Interviewer: The target is an arrestin-like N-terminal domain-containing protein from Cyanophyceae.

Target sequence: MIRFYFDADVDSLEVSSDLTGSCTWIPDGKNKENSLTLTIGWRTEGRGSIDSEIIYETELIQSETTYFKCKIPVAGPISYDGKLLRIIWEIVVSRRKWLGKDTLKTQIVRVIPQQKR

Starting minibinder: DDDDKVYRFEIEYYDKNGLRAYLDFDMYIKDDDDDEYETYLDIGLEFIDDDDEIEVEKYRIDLTDEDDINDVIDDYIEEEVEIFEKYLN

Co-folded model of the target and the binder:
């Protein structure tokens, strides 16, 4: 079981702000401890070139709550869900495997421009 | 300080005759000295029809202080998106 808690609204994260929260990992019981990682970053979807960047990475501790604080870059990129191009920000919990990685949980977040106060 | 383009996203569609459509998203920031940031998006769309005629559309969109990004961008390029999809399908 993987569970997130967020201090702010993840549907409207401003550039230059901090994404803060925690992740609790409770394993499914009888297997030996696996290594799990939490990453925060963005990727694109669309026809043509695929681009991505991981801006934050930490390791999860079995049966514990791990806190994170990740500064959203001032330049974004801004989240966008269009028909030709999607720019997707996400928090991903994954397990390293012999051949690649196994994604266990994904939380979409939405990054927006700086807002007037 | 000055600002520069930070992210460029390019999408190309090819058929057996070569490049048919091209989308260029240039997202960038202008820094206004006191942690006030202007966010801009330059969009370029190019379509090459069956007669090798090139159609080009360009937009500059100020996204500063916008929280409904999809609506803002899609309002600018709604017609062009429909044309682009026809070319790609």

All structures, and all gains or losses in binding, are computed rather than measured.

What do the binder mutations Y13F and I69K do in the first round?

Designer: They are predicted to diminish binding sharply. Helix residue I69 rests against the target's I78 and P113, while Y13, on the first strand, has no lasting contact. A charge probably suits that nonpolar patch poorly, but the variant cannot be placed reliably, and neither mutation is tested alone.

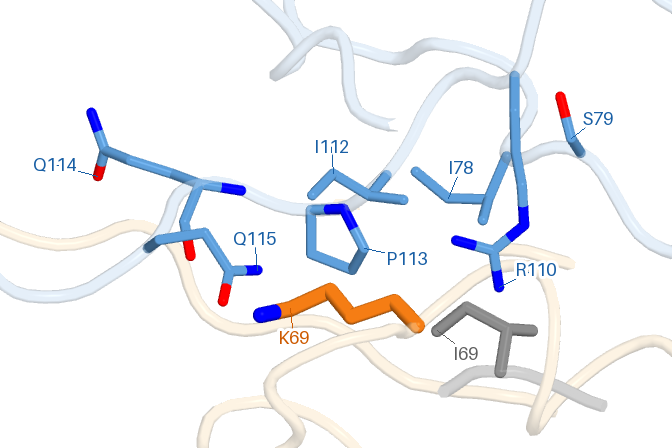
I69K overlaid on the starting pose near target I78 and P113, with the old side chain gray, the new one orange and target residues blue. These views use one predicted model apiece and draw its polar contacts as dashes; some don't hold up in repeat predictions, and the text doesn't count them.

Interviewer: What about I69K with V81A, also in the helix?

Designer: That is expected to be a weaker binder than the parent, our best design so far. K69 leaves target I78, keeps P113 and hydrogen-bonds to the target backbone at Q114. The smaller A81 keeps target K83 but loses L84. The binder shifts and its Y7 loses target W42 and G76, so the new bonds may not repay the lost packing.

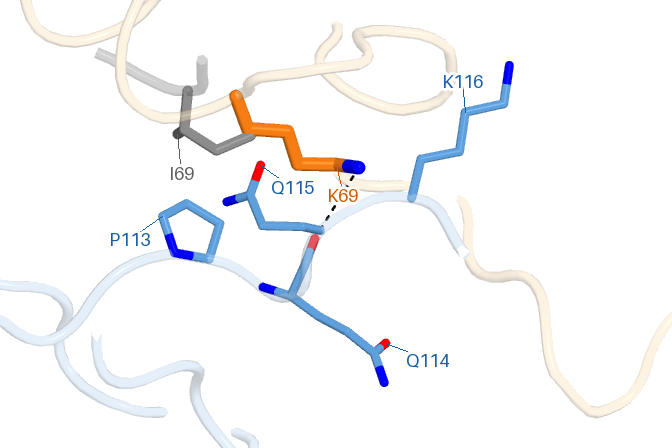
I69K near target P113, Q114 and Q115, with the parent overlaid on the new pose.

Interviewer: And M27Q alone, on the second strand?

Designer: Predicted binding diminishes greatly. M27 lies against target P77 and I78, and with glutamine no dependable binding arrangement emerges. The two side chains are similar in length, which suggests that a polar amide is unwelcome here.

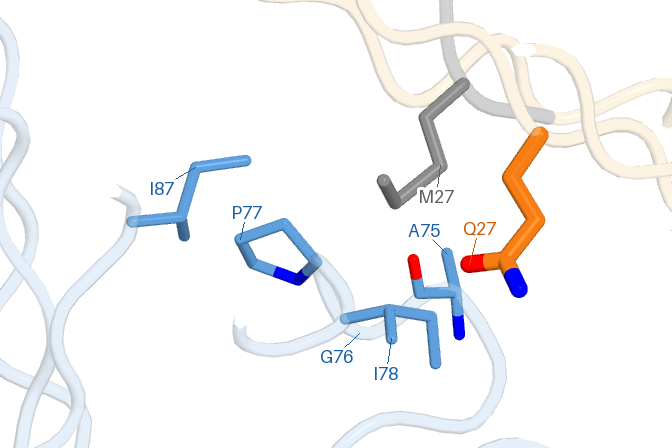
M27Q overlaid on the parent's pose near target P77 and I78.

Interviewer: How does I11T fare on the first strand?

Designer: Binding is predicted to be about unchanged, so the parent stays. Isoleucine touches target R47 and L84; threonine hydrogen-bonds to their backbones and still touches L84. Binder V81 and F84 lose packing, so gains and losses may cancel.

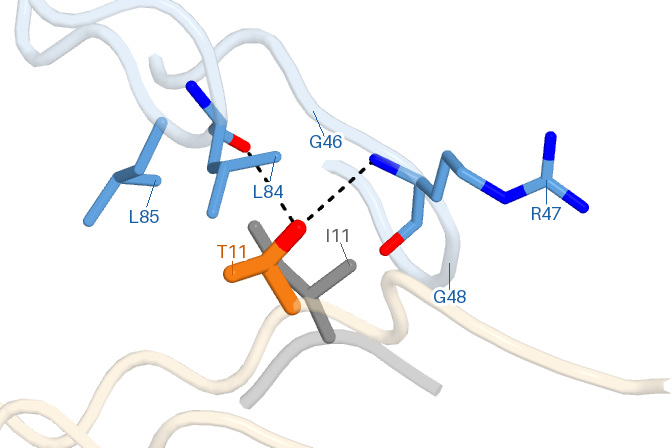
I11T beside target R47 and L84.

Interviewer: What about the loop mutation L63V?

Designer: It is expected to make a weaker binder. Both side chains only graze target P113, and the contacts don't explain the decline.

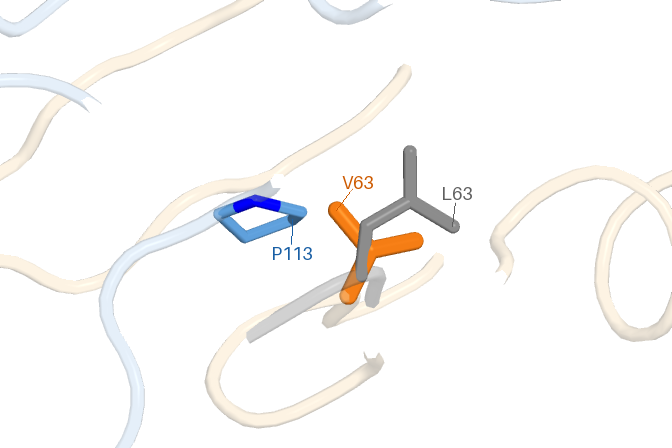
L63V beside target P113.

Interviewer: And M27L with N70S?

Designer: The pair is predicted to diminish binding severely, leaving no trustworthy placement. In the helix, N70 lies against target Y80 and D81 and bonds to the latter's backbone. Serine may be too short for that, or branched leucine may fit methionine's site badly.

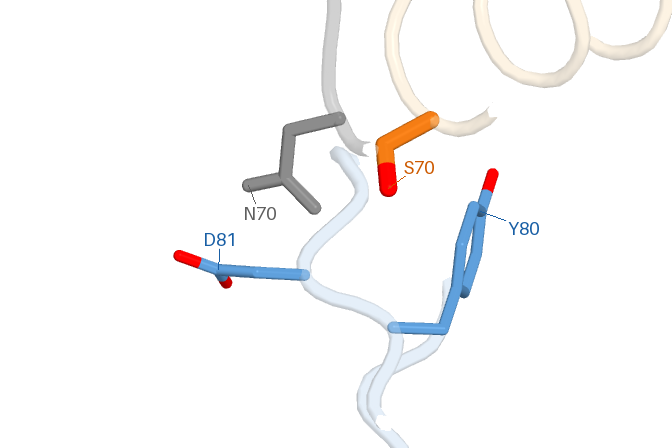
N70S beside target Y80 and D81.

Interviewer: What happens with M27F and D74L?

Designer: A weaker binder is expected. F27 touches target A75 instead of P77 and I78, and helix position 74 trades its hydrogen bond to target Y80 for packing. The binder shifts, and its Y7 loses target A75 and G76. The rigid ring may fit poorly, though either mutation could be responsible.

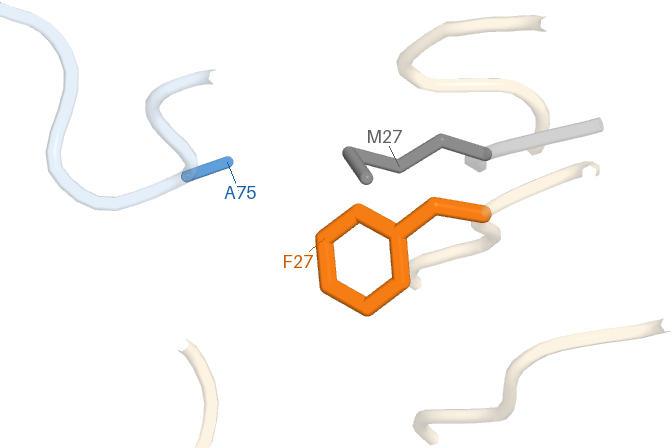
M27F near target A75, with the parent overlaid on the new pose.

Interviewer: How about I29V with N70D?

Designer: They are predicted to boost binding, and both carry forward. On the second strand, V29 keeps isoleucine's contacts with target V74 and A75. D70 retains the bond to target D81's backbone and adds a salt bridge to target R110. That attraction plausibly outweighs repulsion from D81, although valine may contribute too.

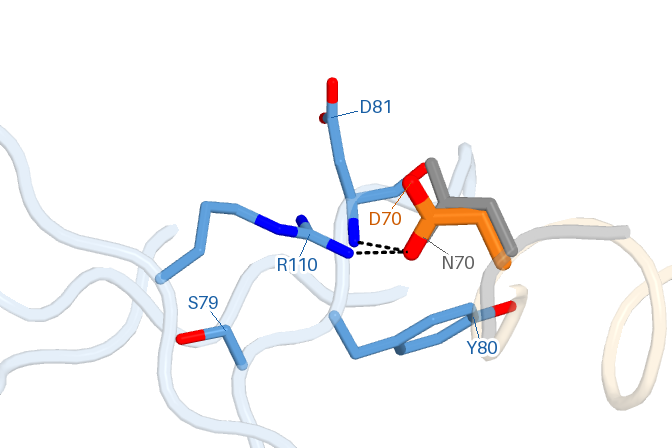
N70D beside target Y80, D81 and R110.

Interviewer: On that parent, what do M27Q and D65E do?

Designer: This is expected to be a far weaker binder, with no reliable placement. Loop residue D65 had bonded to the target backbone at Q114 and K116. Since M27Q was damaging alone, this round says little about glutamate.

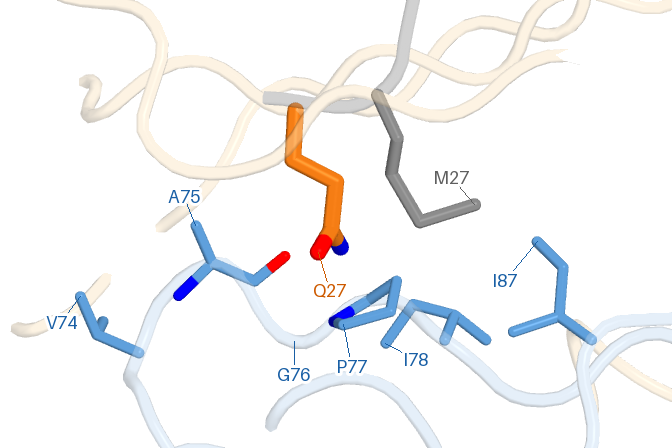
M27Q overlaid on the parent's pose near target P77, I78 and I87.

Interviewer: And M27I with E36D?

Designer: Binding is predicted to diminish steeply, and the variant's position is uncertain. E36, on the third strand, only brushes target Q114, making M27I the likelier cause. Isoleucine is nonpolar but branches near the backbone, so shape may also matter against target P77 and I78.

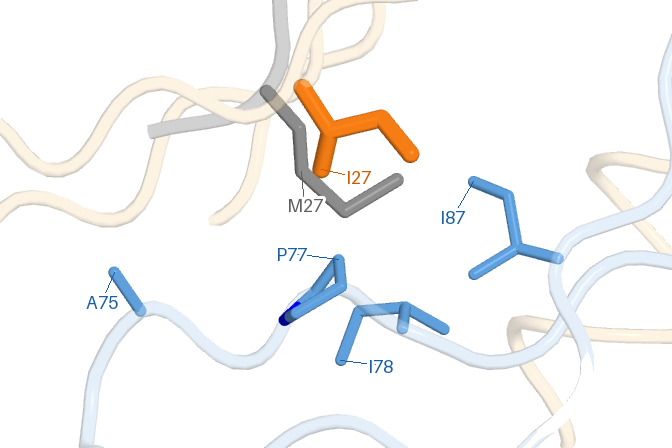
M27I overlaid on the parent's pose near target P77 and I78.

Interviewer: What about F25M and M27K, both on the second strand?

Designer: A much weaker binder is expected, again without a dependable arrangement. The pair removes a ring that lay against target Y80 and L85, and puts a charge where methionine met target P77 and I78. Either could spoil the nonpolar packing.

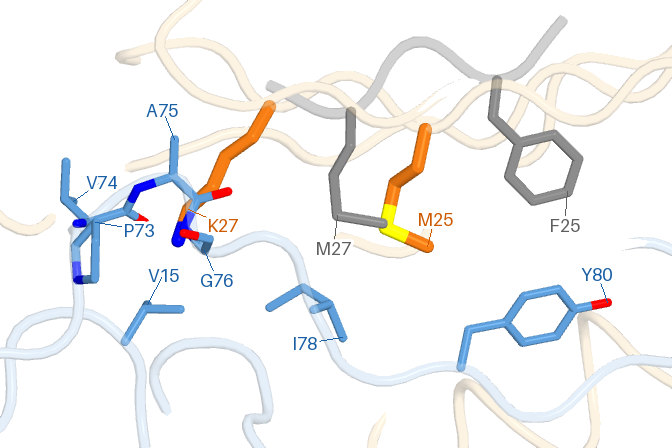
F25M and M27K overlaid on the parent's pose near target I78 and Y80.

Interviewer: What comes of the loop mutations D3E and N17K?

Designer: Together they are predicted to boost binding, and both are kept. Neither original residue has a steady contact; E3 now skims target V74, while K17 still has none. Elsewhere, binder E12 gains a backbone hydrogen bond and a salt bridge with target R47, while binder I11 and V81 lose packing. The benefit may therefore be indirect.

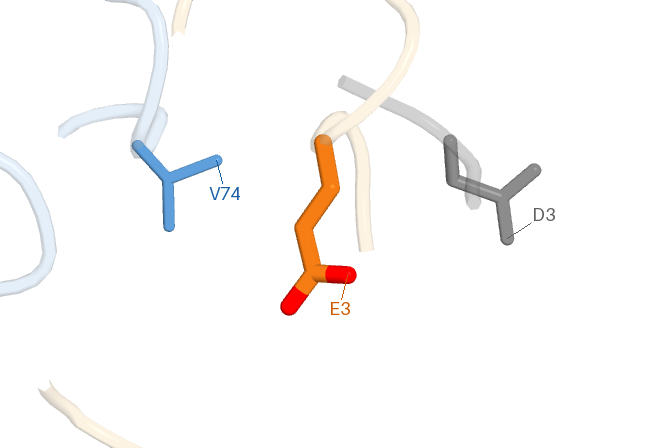
D3E near target V74, with the parent overlaid on the new pose.

Interviewer: And D31K on the second strand?

Designer: It is expected to be a stronger binder and becomes the parent. Neither side chain holds a contact with the target. Binder D1 gains target P73 and V74, while binder F9, F25 and D35 each lose an interaction. Reversing a charge may ease repulsion within this very acidic binder, but the contacts offer no clear explanation.

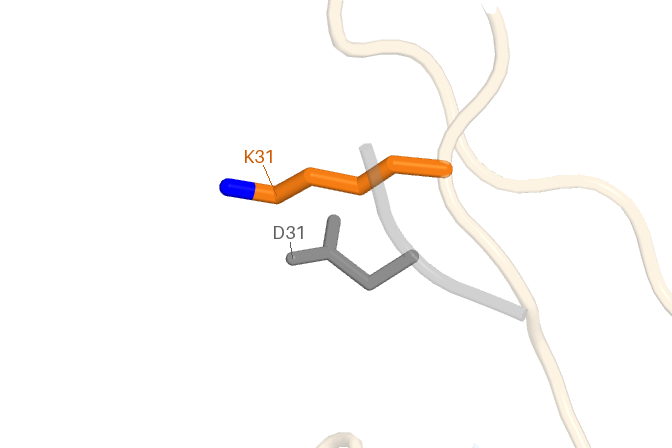
D31K, with no target residue close enough to draw.

Interviewer: How do F25Y and I73V fare?

Designer: Predicted binding holds roughly level, and the parent stays. Tyrosine keeps phenylalanine's contact with target L85, and in the helix valine still reaches target Y80. These conservative mutations seem to preserve the local packing.

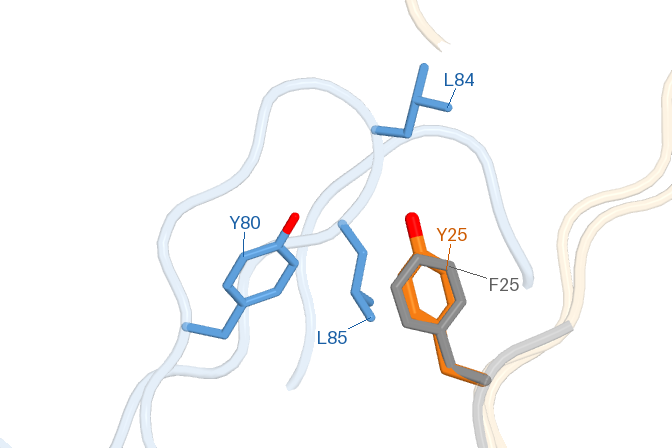
F25Y beside target Y80, L84 and L85.

Interviewer: What about D70Y with D74R?

Designer: They are predicted to diminish binding drastically, with no credible placement. D70 supplied the salt bridge to target R110 and the bond to target D81, and D74 hydrogen-bonded to target Y80. A bulky ring and a long positive side chain probably cannot reproduce that network.

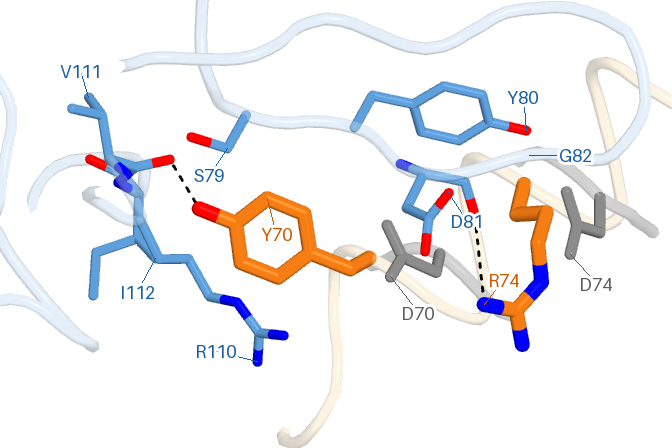
D70Y and D74R beside target Y80, D81 and R110.

Interviewer: And D74Y with I77V, both in the helix?

Designer: That variant is expected to be a far weaker binder. D74 bonded to target Y80 and I77 leaned against it, but neither replacement keeps a steady contact. The binder shifts, and its D1 loses target P73 and V74. Loosening the hold on Y80 is a plausible cause.

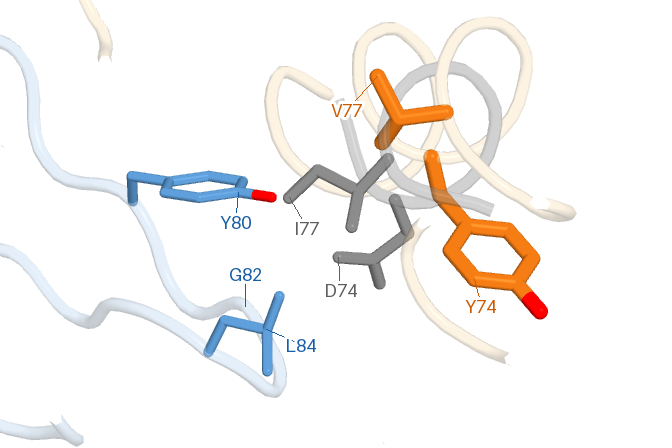
D74Y and I77V with target Y80, G82 and L84.

Interviewer: Which design comes out best overall?

Designer: The one carrying D3E, N17K, I29V, D31K and N70D. It is expected to be a far stronger binder than the start, and its interface is predicted with confidence.

Final sequence: DDEDKVYRFEIEYYDKKGLRAYLDFDMYVKKDDDDEYETYLDIGLEFIDDDDEIEVEKYRIDLTDEDDIDDVIDDYIEEEVEIFEKYLN

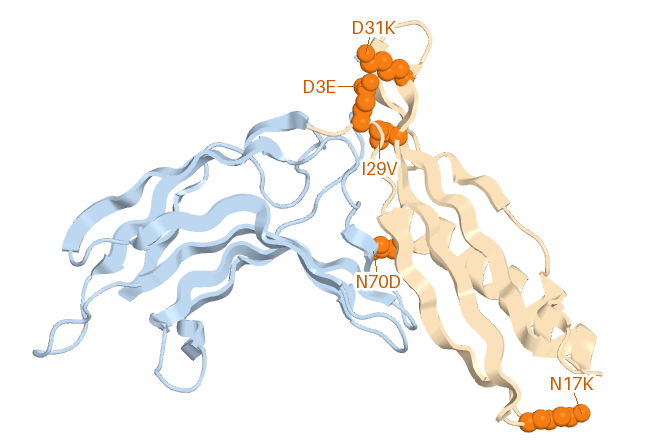
The final complex, with the target pale blue, the binder pale orange and side chains that differ from the start as orange spheres.

Interviewer: What does this target want from a binder?

Designer: The predictions favor nonpolar cover for the target's V74 to I78 stretch, supplied by binder Y7, F9, M27, V29, Y37 and I69, with the rings at 7 and 9 also meeting target W42. Flexible methionine appears preferred at 27: every variant replacing it fares worse, although only glutamine is tested alone.

Around target Y80, they favor aliphatic side chains at binder 73 and 77 and aspartates at 70 and 74, which reach target R110 and Y80 respectively. Binder E10 and E12 add backbone bonds to target S49 and R47. There seems to be room for threonine at binder 11, tyrosine at 25 and valine at 73.

They argue against shortening binder L63 to valine and, from paired mutations only, against lysine at 69 or bulky replacements at 70 and 74. Positions without direct contact also deserve attention, since lysine at 31 improves predicted binding on its own.